# Substitutions in a minibinder against an Smr domain-containing protein

Our target is an Smr domain-containing protein from the Bacteroidota/Chlorobiota group.

Target sequence: MLRRPTLTDDGRAVTLDLHGARIAEAEHLARRAAQEASGAGRSTLRIVHGASTTDWDGGNRTVKTALLDLLDSGALDAWVASEHLTEGAMLLGLSASGAPDRRRLTIGDL

Starting binder sequence: MFDREKKNKLIAEGLKYAKEYKKTGSLEAKEKAIEAYKEARELVEKALIFEEFPEKEREDLKDALGWVNKPLSRIEQ

Modelled complex:
Amino acid sequence: MLRRPTLTDDGRAVTLDLHGARIAEAEHLARRAAQEASGAGRSTLRIVHGASTTDWDGGNRTVKTALLDLLDSGALDAWVASEHLTEGAMLLGLSASGAPDRRRLTIGDL
Amino acid sequence: MFDREKKNKLIAEGLKYAKEYKKTGSLEAKEKAIEAYKEARELVEKALIFEEFPEKEREDLKDALGWVNKPLSRIEQ
Repeated sequence: MLRRPTLTDDGRAVTLDLHGARIAEAEHLARRAAQEASGAGRSTLRIVHGASTTDWDGGNRTVKTALLDLLDSGALDAWVASEHLTEGAMLLGLSASGAPDRRRLTIGDL
Repeated sequence: MFDREKKNKLIAEGLKYAKEYKKTGSLEAKEKAIEAYKEARELVEKALIFEEFPEKEREDLKDALGWVNKPLSRIEQ
């Protein structure tokens, strides 16, 4: 219950950990992270979302499937050029849009 | 034995080619996206029939199966 989303940025790669996020929050943070990381000149965005773990009910919505829906819908296409998927995370190759920003991003920037 | 990496790779390929199809109208990209998603679906379907999994992993596979049908329905229209 006390986990909150976190963001780390090493100047090349950004990691967004969505543990503790509700679906709407996760969708917002993923879009904002892709936008901000691309604008800051980062190469990749890694989103940690965990495996789908809910009972299936025909409209099953988890953070994982909501993020796959975002990718499928094209909502992230302005910033995301490629995807590599694992069971609990996705690694997104970002479209370069500017010079690398020396200031590191934080969760507060989203 | 079920190859999780291959399933994930196929889903990612489907996303890649579906994007290419949307941008360019390439029929080759359309066909590749459909093939990747169908192959991922087949892997998961066979795994659910022929192999045993912990309950949490079985639910994850059912979610993946349900999810791949969304882009397939959209692209095959």

Every structure and outcome here is a model prediction, so experiments might tell a different story.

## 1. I11->F

We begin in the binder's first helix with I11->F, which ranks far lower than the starting design, our reference. The isoleucine rests against target L85, whereas with phenylalanine the binder cannot be placed reliably at all. Both side chains are hydrophobic, so the likely problem is shape: a rigid ring may not fit where a smaller, branched chain does.

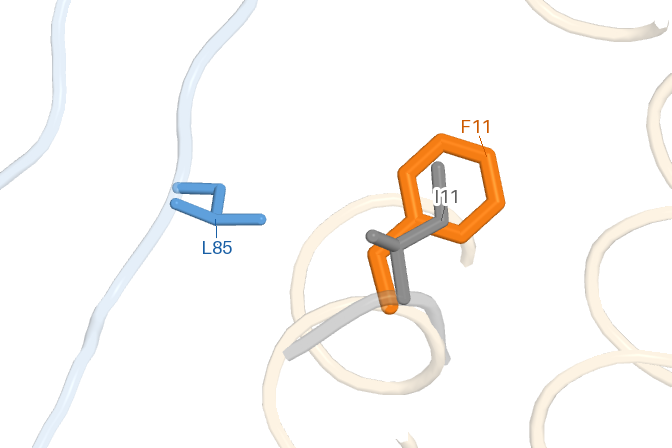
Binder I11->F beside target L85, with the old side chain in gray, the new one in orange and the target residue in blue. These views use one predicted model apiece and draw its polar contacts as dashes; the text counts only contacts that most of the models share.

## 2. K19->H

Two turns along that helix, K19->H underperforms the reference in silico. The lysine forms salt bridges with target D77 and E83 and a hydrogen bond to the backbone of V80. Histidine instead lies against target E83 and L85, in a different pose. Being shorter and mostly uncharged, it probably serves this acidic patch poorly, and we keep the lysine.

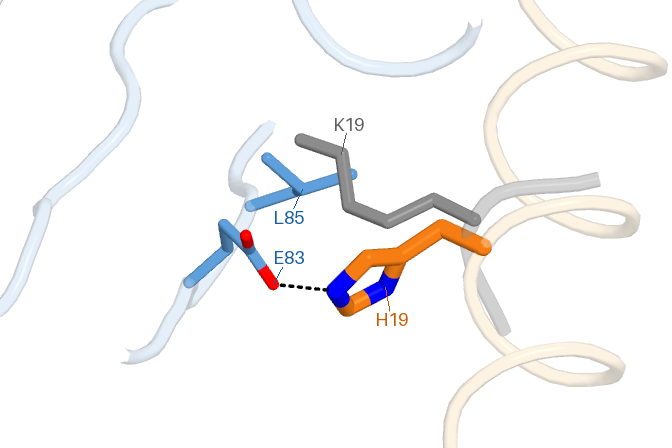
Binder K19->H near target E83 and L85, with the old binder laid onto the new pose.

## 3. R74->Y

Over in the third helix, R74->Y underperforms by a wide margin in silico. The reference has a salt bridge from this arginine to target D72, while the mutant has no dependable docking arrangement. Lost charge is a plausible cause, though the ring's bulk could also matter. R74 stays.

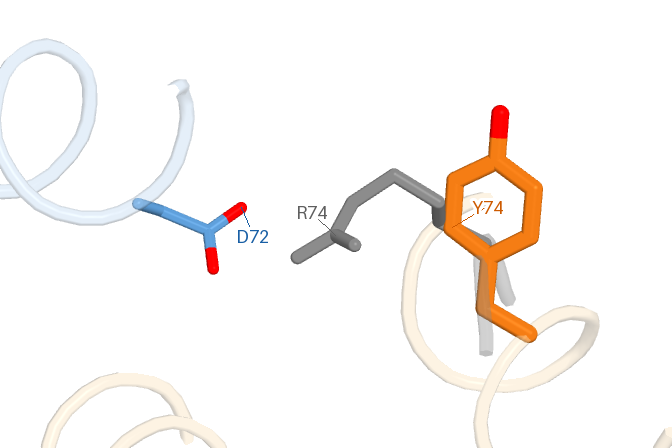
Binder R74->Y beside target D72.

## 4. K62->R + R74->K

With K62->R + R74->K, both in the third helix, the mutant ranks about level with the reference, which we retain. Binder position 62 makes no lasting target contact either way, and lysine at 74 preserves the salt bridge to target D72. Set that beside the tyrosine result, and positive charge appears to be what counts at 74.

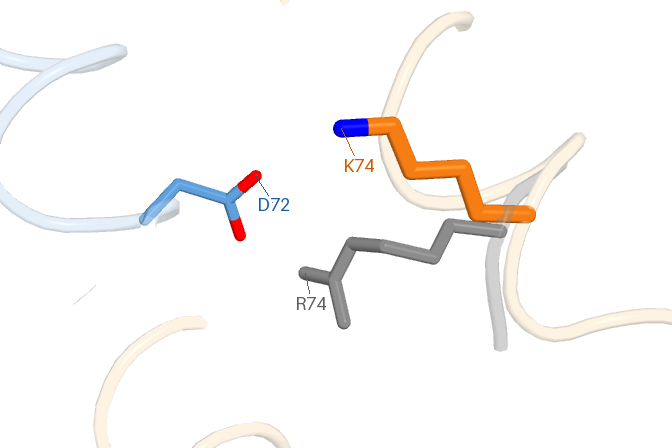
Binder R74->K beside target D72.

## 5. K22->R

Back in the first helix, K22->R outperforms the reference in silico. Lysine offered a hydrogen bond to the backbone of target S73. Arginine bonds to the backbone of target L71 and D72, lies along S73 and G74, and forms a salt bridge with D77. Its broad guanidinium group can engage several oxygens at once, which probably explains the gain.

Elsewhere, binder L15 reaches target E83 and binder Y37 hydrogen-bonds to target D72, although binder K19 loses its close fit against target D77. This mutant becomes our reference.

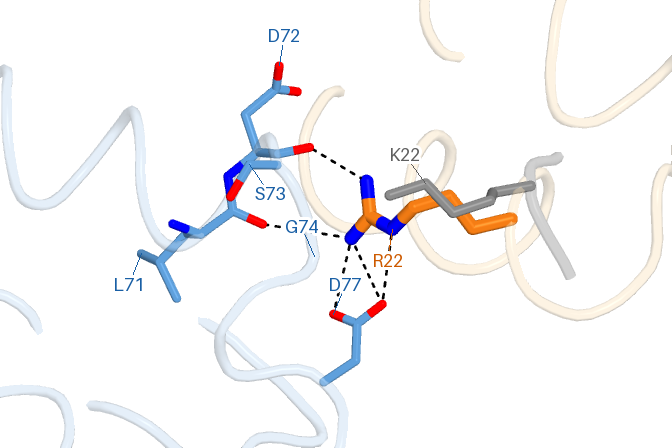
Binder K22->R among target L71, D72, S73, G74 and D77.

## 6. N8->D + R22->H

Now take N8->D + R22->H, a first-helix pair that ranks far lower than the new reference. Binder N8 had touched target L85 and T86 and hydrogen-bonded to E87, while R22 held the network we just saw. The mutant's placement is too uncertain to read. Aspartate might repel target E87, and histidine might fall short of D77, but we cannot divide the blame. We keep neither.

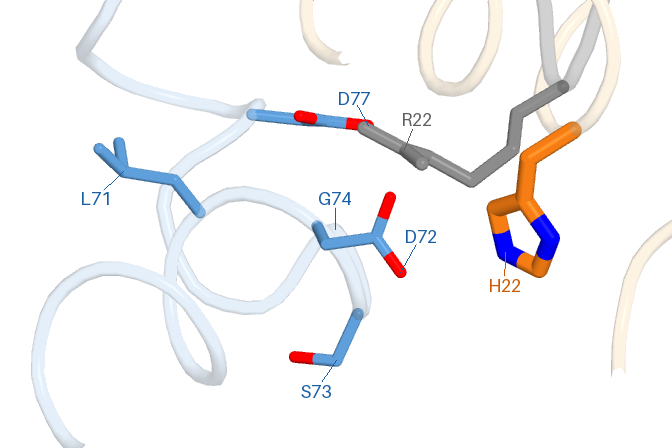
Binder R22->H near target L71 through G74 and D77, with the mutant laid onto the earlier design's pose.

## 7. R22->A

What about R22->A alone? It underperforms heavily in silico, and no trustworthy pose emerges. A methyl group can replace neither arginine's hydrogen bonds to the target backbone nor its salt bridge to target D77. That suggests binder R22 is an anchor, and it stays in the reference.

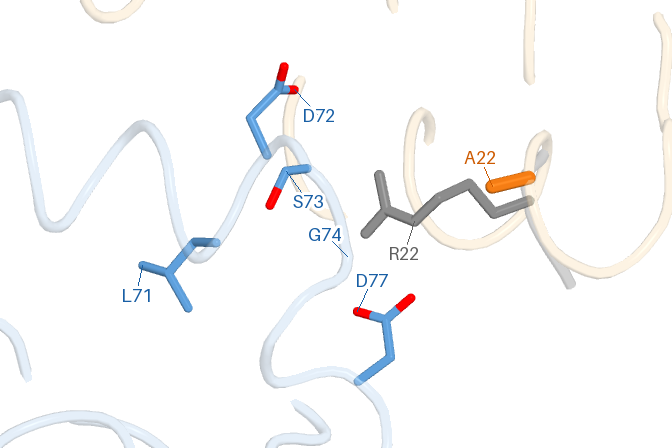
Binder R22->A near target L71 through G74 and D77, with the mutant overlaid on the earlier design's pose.

## 8. K19->R

One turn away, K19->R ranks higher than the reference. The lysine was holding target E83 and the backbone of V80. Arginine keeps both, adds a salt bridge to target D77 and a hydrogen bond to the backbone of A81, and nestles against D77 and V80. It seems to combine the reach and charge that histidine lacked with more hydrogen-bond donors than lysine has.

Binder A12 also meets target E83. Meanwhile, binder D60 gives up its bonds to target S52 and K64, but also escapes the like charge of E87. We carry R19 forward.

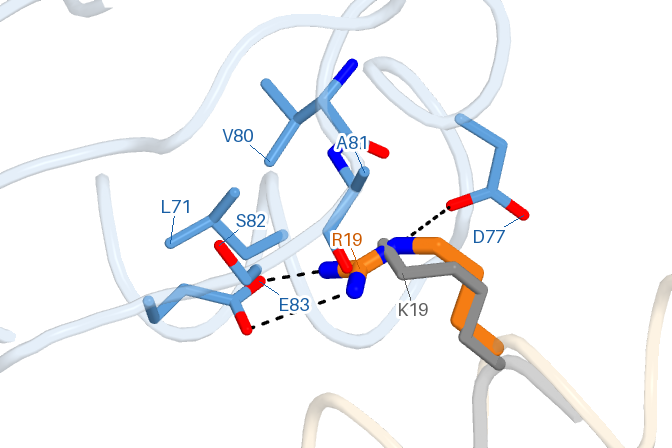
Binder K19->R with target residues including D77, V80, A81 and E83.

## 9. D60->G

In the third helix, D60->G leaves the ranking essentially unchanged. In the current reference, the aspartate only grazes the target loop at A51, S52 and T53, and glycine makes no consistent contact. There was apparently little to lose, and the reference stands.

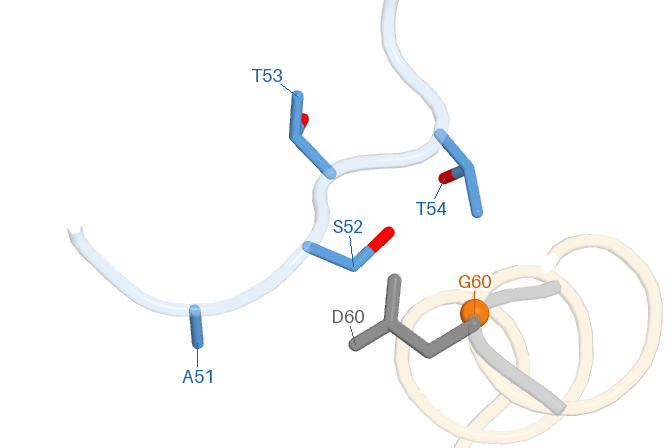
Binder D60->G beside target A51, S52, T53 and T54.

## 10. W67->M + P71->M

Further down that helix, W67->M + P71->M outperforms the reference in silico. Tryptophan sat against T65 and L68 on a target helix, and methionine covers those plus D69. At binder position 71, both proline and methionine touch target D72. Binder R74 now also settles against target D72 and S73.

A flexible methionine may follow this surface better than a rigid ring, and removing a proline may relax the binder's helix. We cannot credit either substitution separately, and both enter the reference.

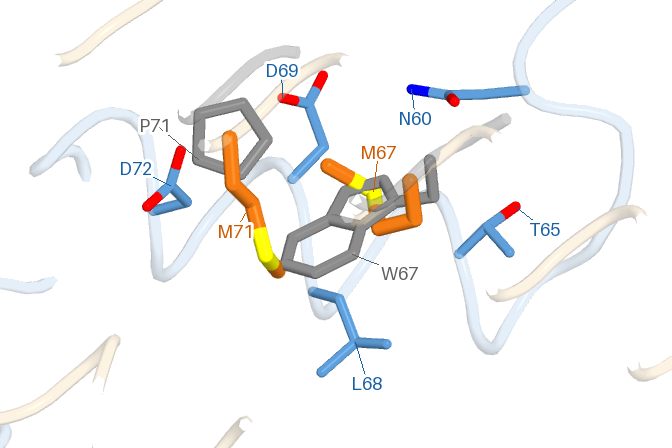
Binder W67->M + P71->M with target N60, T65, L68, D69 and D72.

## 11. K70->F

Between those positions comes K70->F, and it ranks far lower. Lysine lay against target D69 and formed a salt bridge with it. Phenylalanine instead meets target W56, T65 and L68, and the pose shifts. Some new contacts appear, but binder R4 loses its contact with target E87, as does binder N8 with target L85. The ring may find hydrophobic company at the first helix's expense, and we leave it out.

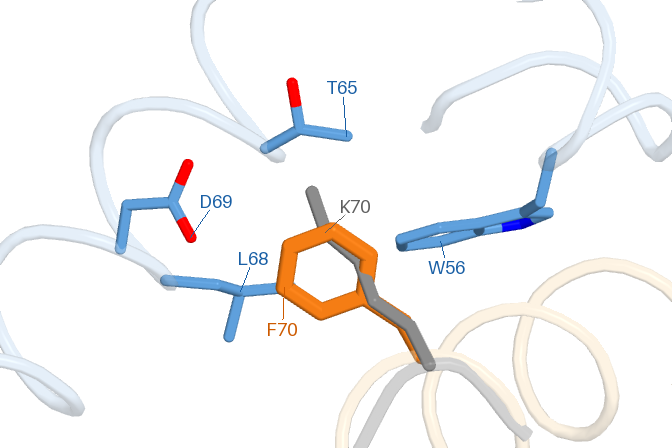
Binder K70->F near target W56, T65, L68 and D69, with the old binder laid onto the new pose.

## 12. N8->M + A12->Y

The first-helix pair N8->M + A12->Y underperforms the reference in silico. Methionine touches target K64 and L85 but lacks asparagine's hydrogen bond to E87. Tyrosine extends alanine's contacts with target E83 and L85 to L68 and H84. The binder shifts, however, and its R4 and K7 let go of target E87. Added bulk may be displacing the helix, though either substitution could be responsible. Neither goes forward.

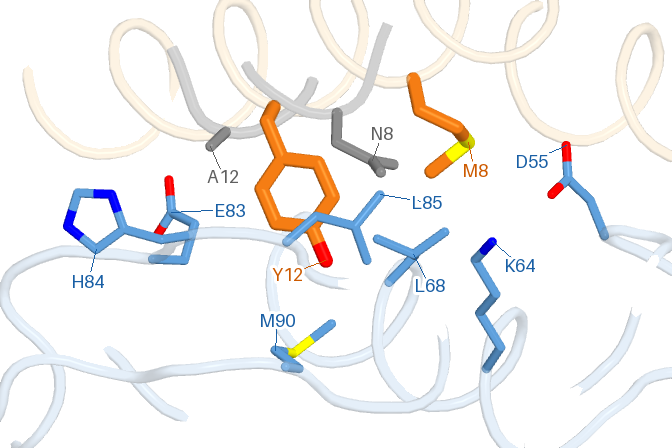
Binder N8->M + A12->Y with target residues including K64, L68, E83, H84 and L85.

## 13. D60->S

Returning to the third helix, D60->S ranks neither clearly higher nor lower. The reference aspartate now leans on target T53, whereas serine just brushes S52 and E87. As with glycine, the acidic side chain looks dispensable, but the reference is unchanged.

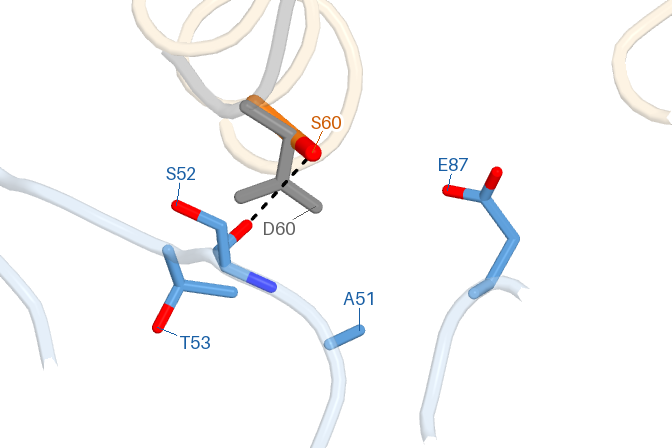
Binder D60->S near target A51, S52, T53 and E87.

## 14. E59->I

Next door, E59->I performs much like the reference in silico. Glutamate hardly reached target T53 and T54, while isoleucine sits against both and D55. Binder D60 regains its salt bridge to target K64, but binder N8 and R19 lose their snug contacts with target T86 and A81, respectively. The gains and losses may cancel, or this loop may contribute little. We keep E59.

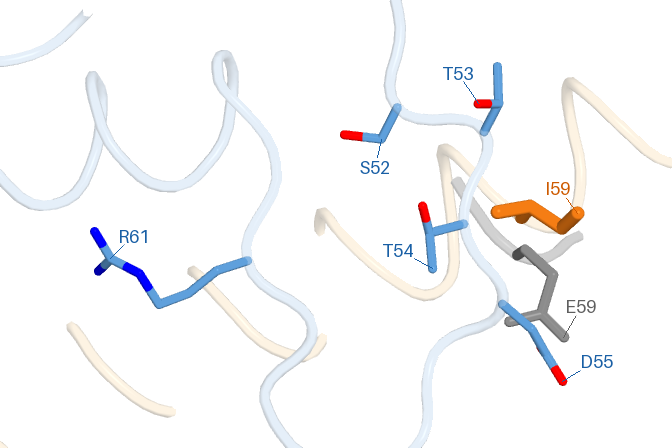
Binder E59->I near target S52 through D55 and R61.

## 15. D60->R

Reversing a charge with D60->R makes no real difference to the rank. The side chain trades contact with target T53 for A51. Since glycine, serine and arginine all match aspartate, this binder position seems permissive. The reference holds.

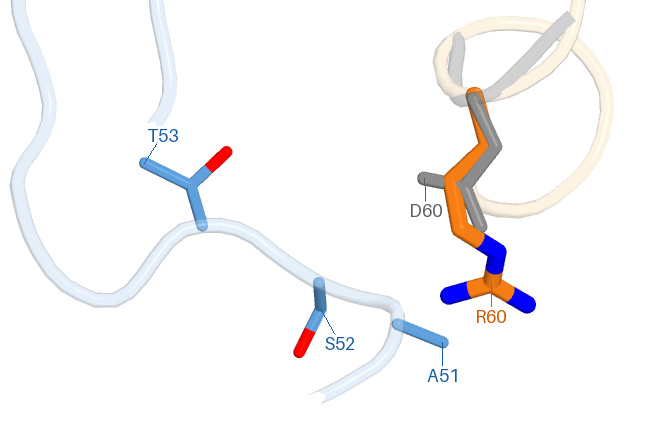
Binder D60->R beside target A51, S52 and T53.

## 16. K16->T + K70->M

Spanning the first and third helices, K16->T + K70->M ranks alongside the reference and is not adopted. Binder K16 only skimmed target A81 and E83, while threonine hydrogen-bonds to E83. Methionine at 70 stays against target D69 without the salt bridge. This hints that phenylalanine's trouble came from its ring more than from lost charge, although the new hydrogen bond could be masking a cost.

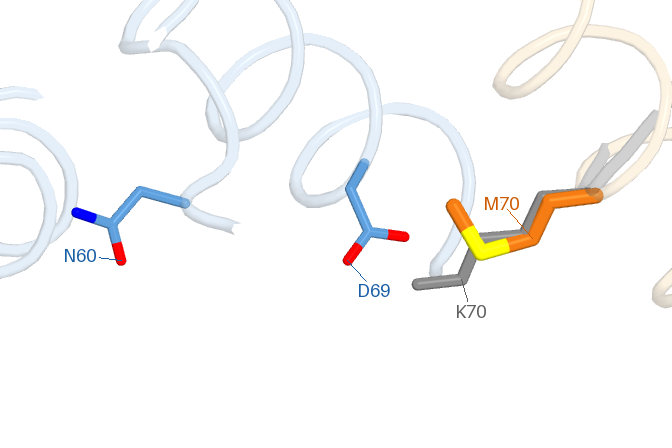
Binder K70->M near target N60 and D69.

## What the predictions favor

The best design overall carries K19->R + K22->R + W67->M + P71->M. It ranks far higher than the start, and its interface is predicted with confidence.

Final binder sequence: MFDREKKNKLIAEGLKYAREYRKTGSLEAKEKAIEAYKEARELVEKALIFEEFPEKEREDLKDALGMVNKMLSRIEQ

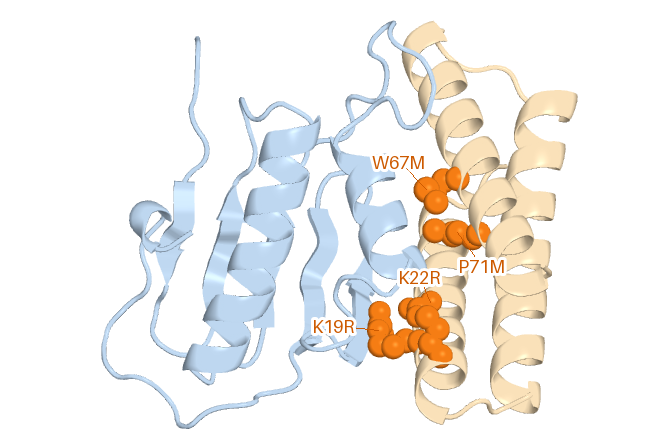
The whole final complex, with the target in pale blue, the binder in pale orange and side chains that differ from the start as orange spheres.

So what does this target want? The predictions favor arginine at binder positions 19 and 22, where between them the side chains reach target D77, E83 and the nearby backbone. They also favor a positive charge at binder 74, facing target D72, with lysine apparently as suitable as arginine. Against the target helix bearing T65, L68, D69 and D72, they prefer methionines at binder 67 and 71, tested only as a pair.

Around target L85, the favored design keeps compact hydrophobic side chains, binder I11 and A12, while its polar R4, K7 and N8 attend to target E87. Binder 70 seems to suit a long, flexible chain, and the changes tried at 59 and 60 matter little.

For predicted binding, avoid shortening the side chains at binder 19 and 22, and be wary of substitutions that disturb the contacts with target E87. Be careful with aromatic rings too: every mutant that introduces one at binder 11, 12, 70 or 74 ranks lower, with a pose that either shifts or becomes uncertain.